Substitutions in an antibody Fv modelled against a DUF2141 protein

The target, a DUF2141 domain-containing protein from Sphingomonadales (possibly one domain of it): MALAAPGDDGVTVTVAVSGLRNTKGLIRACLTTKPATFPECDKDPQSLRLSVPAQSGPALVFRHVAPGTYAVSLFHDENGNGRLDKTMGIPSEGYGFSRDAPVHFGPPKFDAAKVSIGSSDMTLAIKLRYIL

The starting Fv: VH: EVQLQESGPGLVQPSQSLSITCTVSGFSLSSSVIHWVRQSPGKGLEWLGVIIPEGETFYNAAFISRLSISKDNSKSQVFFKMNSLQTNDTAIYFCVRQRKREYYDHYWGQGTLVTVSA VL: DVLMTQTPLSLPVSLGDQASISCRSSQTLLYSNRSNDFEWYLQKPGQSPKLLIYKVSNRLSGVPDRFSGSGSGTDFTLKISRVEAADLGVYYCFQDHQFHATFGGGTKLEIK

The two are predicted to dock like this:
Amino acid sequence: MALAAPGDDGVTVTVAVSGLRNTKGLIRACLTTKPATFPECDKDPQSLRLSVPAQSGPALVFRHVAPGTYAVSLFHDENGNGRLDKTMGIPSEGYGFSRDAPVHFGPPKFDAAKVSIGSSDMTLAIKLRYIL
Amino acid sequence: EVQLQESGPGLVQPSQSLSITCTVSGFSLSSSVIHWVRQSPGKGLEWLGVIIPEGETFYNAAFISRLSISKDNSKSQVFFKMNSLQTNDTAIYFCVRQRKREYYDHYWGQGTLVTVSA
Amino acid sequence: DVLMTQTPLSLPVSLGDQASISCRSSQTLLYSNRSNDFEWYLQKPGQSPKLLIYKVSNRLSGVPDRFSGSGSGTDFTLKISRVEAADLGVYYCFQDHQFHATFGGGTKLEIK
Repeated sequence: MALAAPGDDGVTVTVAVSGLRNTKGLIRACLTTKPATFPECDKDPQSLRLSVPAQSGPALVFRHVAPGTYAVSLFHDENGNGRLDKTMGIPSEGYGFSRDAPVHFGPPKFDAAKVSIGSSDMTLAIKLRYIL
Repeated sequence: EVQLQESGPGLVQPSQSLSITCTVSGFSLSSSVIHWVRQSPGKGLEWLGVIIPEGETFYNAAFISRLSISKDNSKSQVFFKMNSLQTNDTAIYFCVRQRKREYYDHYWGQGTLVTVSA
Repeated sequence: DVLMTQTPLSLPVSLGDQASISCRSSQTLLYSNRSNDFEWYLQKPGQSPKLLIYKVSNRLSGVPDRFSGSGSGTDFTLKISRVEAADLGVYYCFQDHQFHATFGGGTKLEIK
């Protein structure tokens, strides 16, 4: 149990995204501590969510992140509709996870993507993958 | 003209393996996504798996332990293999073409009936 | 797993009738942007299934405007305003909200 001193209100976590196939639409990212809902961030009301234009460069900056164990999911929302588009159950837009967790049997489990956020600012590199 | 034609064994005994070849024409397999779907009296339509242009495969979790999909781009053929068949695997098996990035443009083969007789 | 339940299983009609087919999912298909990952397919006798409607209500090119889809969340409906002979066959609903896409059990639209 550790409390931040005054002025220590968490850390900055930067998600550096690579592998975009184009600069259309938005990149949307989610930072969550909840294994039970990962990667479905709209089912975790405590998740931290950011979106940036794909044209503005591939970084999402989460400020004031409390220490803990998190996983990151992100997707390239090319048409701006707020969801990862799919066809016949297969993602039709780019997606990625912290630790570049592999997608073989559906989304990775939280444990495959989990990262520890401590007392220092961090950068997490995530490469987008496009199946379709 | 886009065509997909499945060729399978018709009849298979329980515990044996199923092999189906999907032969395609009118498009390049090296730029297309091929899904496999089956249709059975008991369960209707079930999505089984997919092979993408780069050769990577993704499978329905219920089938992952006994299903493999591969292809030969030069022969315009996709190969479907499923092990350990039981009578409830009796179904019509389809290969389905989707052009990469044309998400609702699906072309289905005619299907091939596979009967697993007890 | 998302279970898709269609009603009725068989729908006898006369040509020119309106037809209504229901599909219910065991989990919500609603995304935070209010979209739903829901489709309708038609399989005519002796043919493979063909996509009719995607994202609940968007008709694929070539699908007549007498077909209309509606619904959200867990309850979805396909309506055919005036049934023609070409509309006969089995209708399947489909979800791909989860990575494990599933179809409904089908509704056979047939002549009385």

The site consisted mostly of loops, including the target's stretch from R83 to S92, its V103 to P107 loop, and R129, I131 and L132 at its C-terminus. E40, D42 and K43 also bordered the Fv. Binder residues are prefixed HC (heavy chain) or LC (light chain), while unprefixed residues belong to the target. Numbering is sequential along each chain and follows no antibody scheme.

None of these binders was made or assayed, and every structure and binding effect is a prediction. Each variant was built on the running best, initially the starting Fv, and compared with it.

Variant 1 was LC D37G. The aspartate, in CDR-L1, had formed salt bridges with R83 and K86. Carrying this substitution, the binder was predicted to interact more weakly than the running best, which was retained. No reliable pose emerged. Glycine has no side chain to answer those positive charges, so losing the salt bridges was the likely cause.

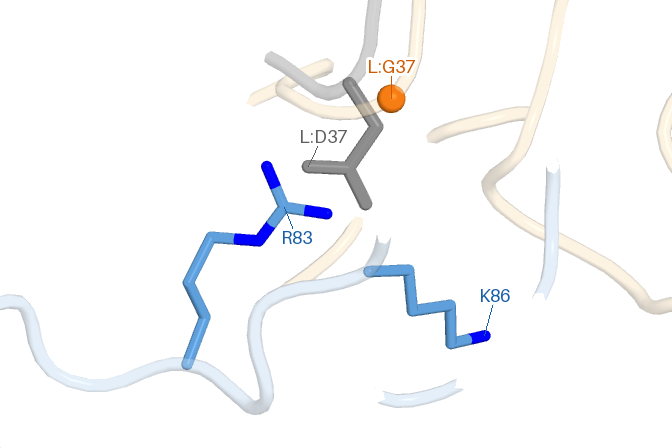
LC D37G beside target R83 and K86, with the old side chain in gray, the new residue in orange and target residues in blue. The close-ups each come from a single predicted structure, whose polar contacts are dashed; the text goes by what most predictions agree on, which may be fewer bonds.

Variant 2 was HC R101D + LC Y31Q + LC F94V. The CDR-H3 arginine had paired with E78 while lying against the like-charged R21. The tyrosine had rested on R83, and the phenylalanine on M88. The predicted effect on the target was a probable impairment, and the set was dropped. The complex could not be modelled with confidence. Placing an acid near E78 or giving up aromatic packing could each have hurt, but their effects were not separable.

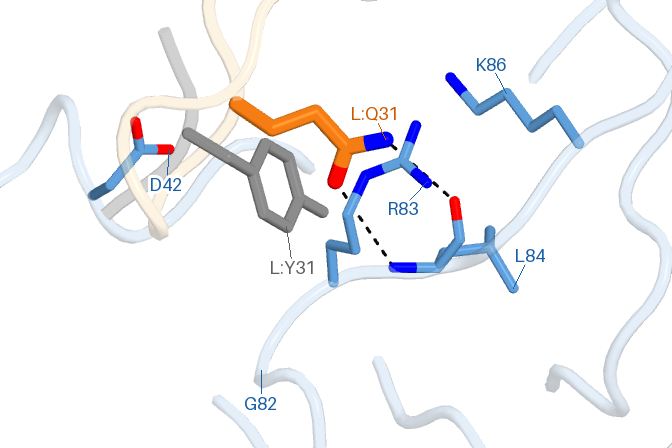
LC Y31Q with target D42, R83, L84 and K86.

Variant 3 was HC Y59H + HC K100G + LC Q98I. The CDR-H2 tyrosine had grazed H104, the CDR-H3 lysine had leaned on L132, and the CDR-L3 glutamine had hydrogen-bonded to E40. The computed call was better, and this became the running best. LC I98 packed against K86, P91 and P107, while HC H59 only brushed H104 and F105, and HC G100 made no lasting contact. Nearby, HC F58 gained packing on V103. Isoleucine plausibly suited the nonpolar proline rings, although no substitution was tried alone.

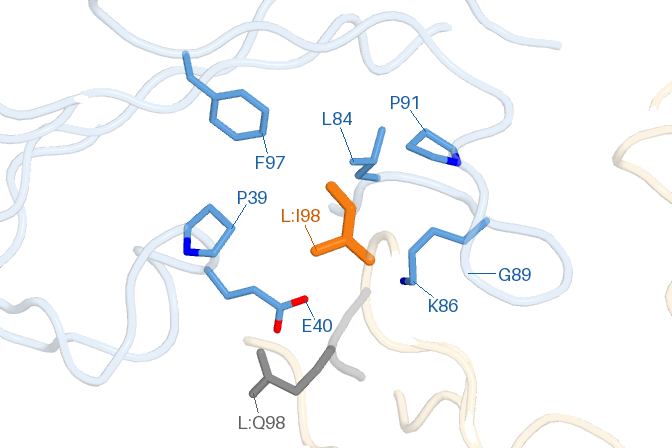
LC Q98I among target E40, L84, K86 and P91, with the old binder laid onto the new pose.

Variant 4 was HC V50I + HC Q98R + LC S32F. The valine had contacted I90, and the glutamine T87 and L132. The CDR-L1 serine had hydrogen-bonded to D42 through its backbone and side chain. The predicted consequence was greatly weakened binding, so the running best stood. With no dependable pose, the reason remained uncertain. Every replacement was larger and could have crowded the interface, and phenylalanine lacks the hydroxyl that had engaged D42.

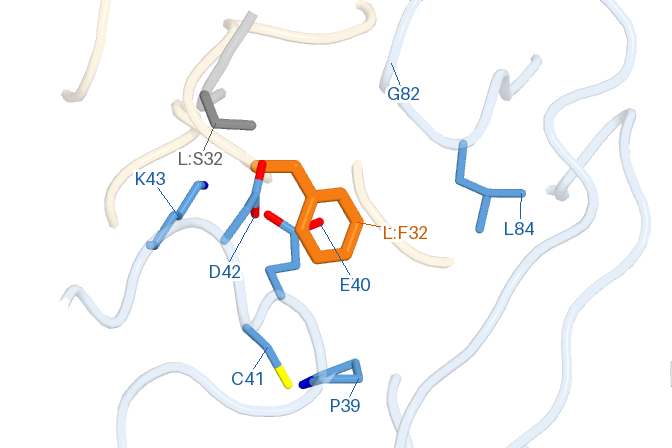
LC S32F near target E40, D42 and K43, with the variant laid onto the earlier design's pose.

Variant 5 was HC E56D + LC L30F + LC S32R. The CDR-H2 glutamate had made a salt bridge with R129, the leucine had skimmed K43, and the serine had bonded to D42. The combination was expected to weaken binding sharply and was discarded. Again, the modelling gave no trustworthy pose. Aspartate keeps the charge but may have been too short to reach R129. Arginine, though opposite in charge to D42, may have been too bulky for the serine's place.

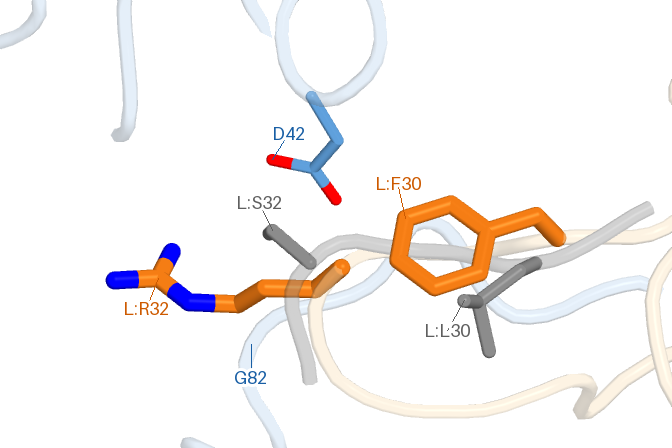
LC S32R and LC L30F with target D42 and G82.

Variant 6 was HC I52L + LC L30A + LC F99K. The CDR-H2 isoleucine had packed on I131, and the leucine had lightly touched K43. The CDR-L3 phenylalanine had nestled among P91, Y95, V103, G106 and I131, with a backbone hydrogen bond to G89. Carrying these substitutions, the binder had a far weaker predicted interaction than the running best, and they were not kept. Its placement was unresolved. Putting a charge into that largely nonpolar pocket was a plausible cause, though the other substitutions could have contributed.

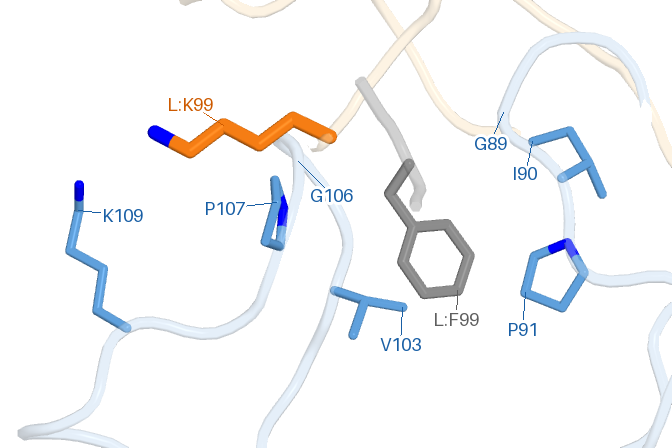
LC F99K among target G89, P91, V103 and G106, with the variant laid onto the earlier design's pose.

Variant 7 was HC Q98N alone. This CDR-H3 glutamine had lain against T87 and L132. Modelled on the target, it was a probable improvement and became the running best. The asparagine hydrogen-bonded to the backbone of T87, and HC H106 also gained a hydrogen bond to T87. The shorter side chain apparently held its amide at a better distance from the loop, consistent with the poor showing of the variant carrying a long arginine here.

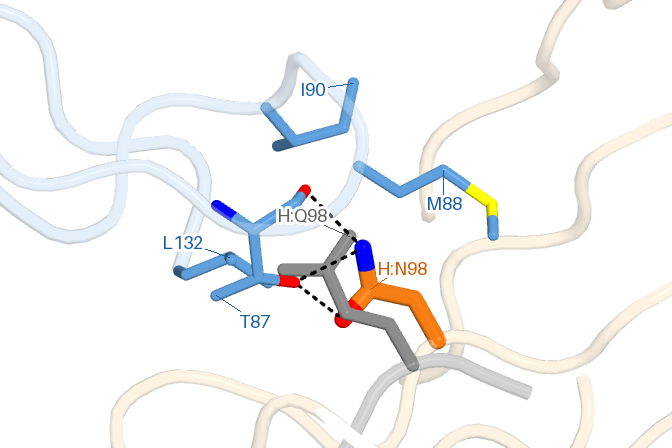
HC Q98N with target T87, M88, I90 and L132.

Variant 8 was HC F58Y + LC Y31F + LC S35D. The CDR-H2 phenylalanine had covered V103 and H104. In CDR-L1, the tyrosine had packed on R83 and the serine had just reached it. The predicted call was much worse, leaving the running best unchanged. HC Y58 lay on I131 instead, LC F31 only grazed D42 and K86, and LC D35 found no stable partner. The HC E56 salt bridge and the HC N98 hydrogen bond also disappeared. These modest chemical changes seemed collectively to unsettle contacts well beyond their own positions.

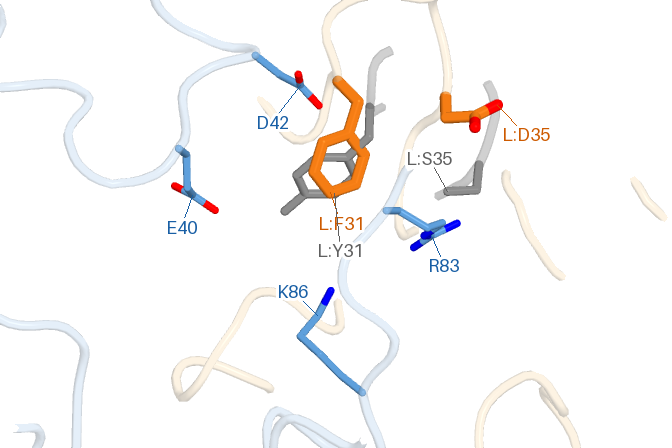
LC Y31F and LC S35D with target E40, D42, R83 and K86.

Variant 9 was HC I52K + HC F58L + LC H97G. The isoleucine had rested on I131 and the phenylalanine on V103 and H104, while the CDR-L3 histidine had brushed E40, G89 and P107. The computed consequence was severely weakened binding, and the set was rejected. The pose shifted, with HC K52 bonding to the backbone of I131 and packing on L132. HC L58 barely reached those residues, and LC G97 skimmed K86. Loss of the R129 salt bridge and of HC I64 packing on F105 suggested that this flank had slipped.

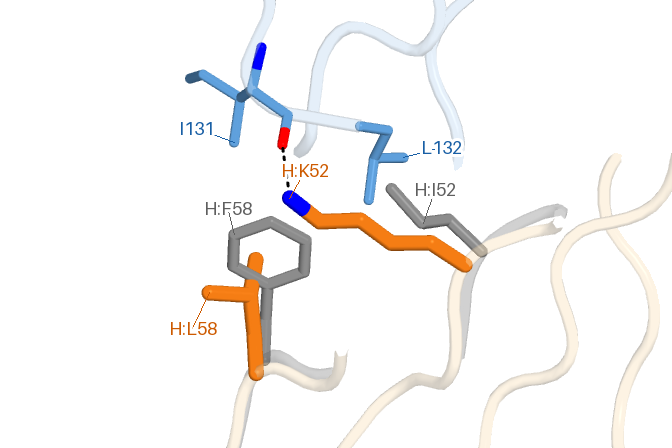
HC F58L and HC I52K beside target I131 and L132, with the old binder laid onto the new pose.

Variant 10 was HC I52K alone, replacing the isoleucine that packed on I131. It was expected to weaken binding greatly and was not carried forward. The lysine still touched I131 and added a hydrogen bond to the backbone of Y130, but HC N98 lost its bond to T87. A flexible, charged chain was probably a poor replacement for a compact, branched one against I131. This substitution could by itself have accounted for the outcome of variant 9.

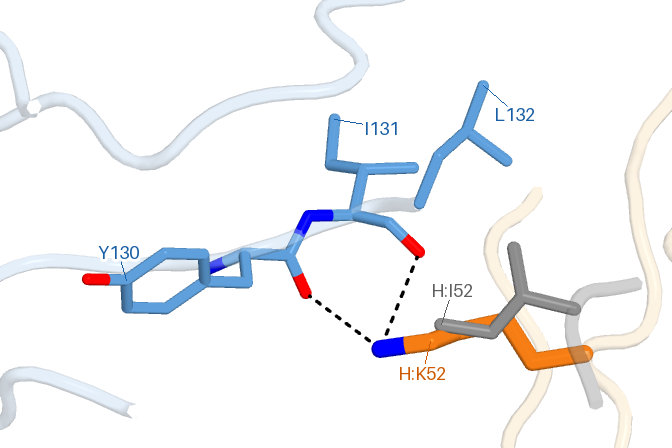
HC I52K with target Y130, I131 and L132, with the old binder laid onto the new pose.

Variant 11 was HC F58L + LC R34G + LC A101V. The phenylalanine had packed on V103 and H104, whereas neither the CDR-L1 arginine nor the CDR-L3 alanine had held a steady contact. Carrying these substitutions, the binder formed a stronger predicted interaction and became the running best. HC L58 preserved the packing, LC G34 stayed clear of the target, and LC V101 reached M88. Extra nonpolar contact with the methionine may have helped, as may removing a positive charge from the loop facing R83. Neither idea was tested separately.

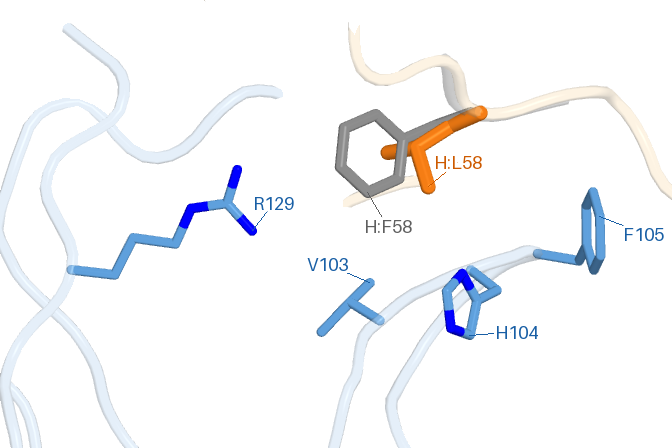
HC F58L with target V103, H104, F105 and R129.

Variant 12 was HC I52K + HC T57K + HC H59Y, all in CDR-H2. The isoleucine had contacted I131, the threonine had no consistent partner, and the histidine had grazed F105. On the target, the prediction was a probable large impairment, so the running best remained. HC K52 still packed on I131, HC K57 brushed H104, and HC Y59 brushed F105 and G106. These contacts did little to explain the drop, but variant 10 made HC I52K the leading suspect.

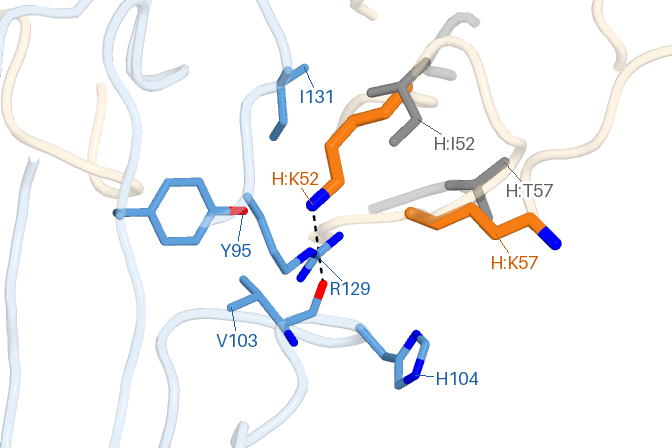
HC I52K and HC T57K with target V103, H104, R129 and I131.

Variant 13 was HC H59Y + LC N33D + LC H97G. HC H59 had skimmed F105, and LC H97 had hydrogen-bonded to E40. The CDR-L1 asparagine had bonded to the backbone of N81 and packed on R83. The computed call was no real difference, and the running best was kept. LC D33 and LC G97 made only glancing contacts. However, HC Y59 formed a backbone hydrogen bond with H104, and LC Y31 took over bonding to E40, so gains may have offset losses.

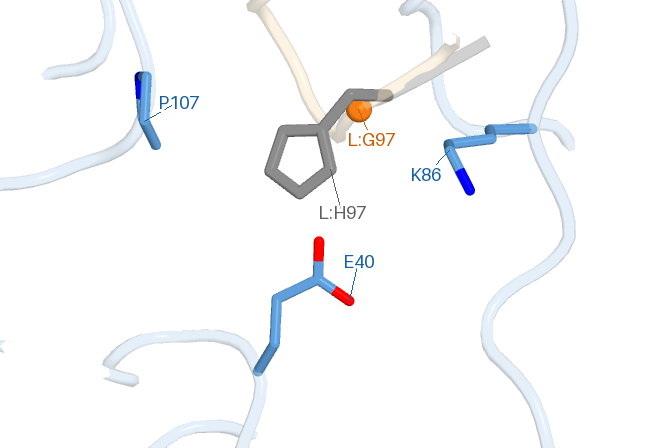
LC H97G with target E40, K86 and P107.

Variant 14 was HC V50P + LC N33D + LC D37N. The valine had packed on I90, the asparagine had engaged N81 and R83, and the aspartate had paired with R83 and K86. The predicted consequence was much weaker binding, and the variant was set aside. HC P50 still touched I90, and LC D33 grazed R83. LC N37 hydrogen-bonded to R83 but could form no salt bridge, while HC Y103 and HC H106 lost their bonds to T87. As in variant 1, the missing charge was a likely cause, though proline could also have strained the HC backbone.

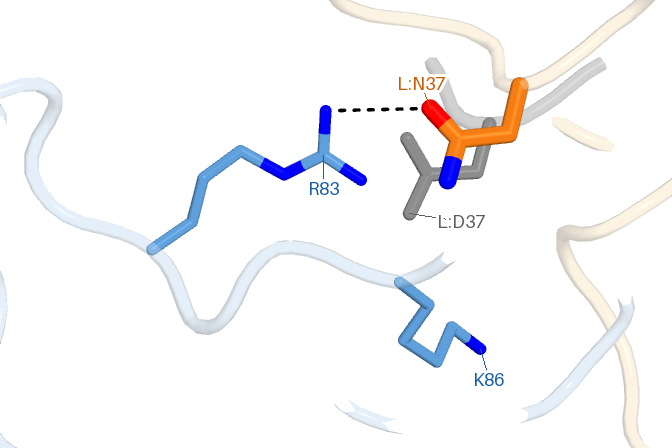
LC D37N beside target R83 and K86.

The overall best was variant 11, predicted to bind far better than the starting Fv, with a confidently modelled interface. It carried HC F58L + HC Y59H + HC Q98N + HC K100G + LC R34G + LC Q98I + LC A101V.

Its sequence: VH: EVQLQESGPGLVQPSQSLSITCTVSGFSLSSSVIHWVRQSPGKGLEWLGVIIPEGETLHNAAFISRLSISKDNSKSQVFFKMNSLQTNDTAIYFCVRNRGREYYDHYWGQGTLVTVSA VL: DVLMTQTPLSLPVSLGDQASISCRSSQTLLYSNGSNDFEWYLQKPGQSPKLLIYKVSNRLSGVPDRFSGSGSGTDFTLKISRVEAADLGVYYCFQDHIFHVTFGGGTKLEIK

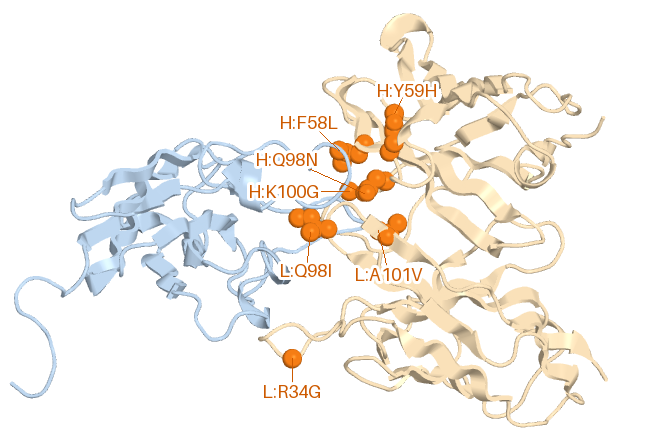
The final complex, with the target in pale blue, the binder in pale orange and side chains that differ from the start as orange spheres.

The predictions favored a nonpolar center with well-placed polar partners around it. The best design met M88 and I90 with HC H35, HC V50, LC F94 and LC V101, and met P91 and its neighbors with LC I98 and the ring of LC F99. It also set HC L58 against V103 and H104. Single substitutions gave the clearest guidance: an acid at LC 37 for R83 and K86, a short amide at HC 98 for the T87 backbone, and isoleucine over lysine at HC 52 for I131.

The predictions argued against neutralizing LC D37 or placing a charge against I131. More tentatively, because the evidence came from combined substitutions, they favored a small hydrogen-bonding residue at LC 32 for D42, a full-length glutamate at HC 56 for R129, and no charge in the pocket occupied by LC F99.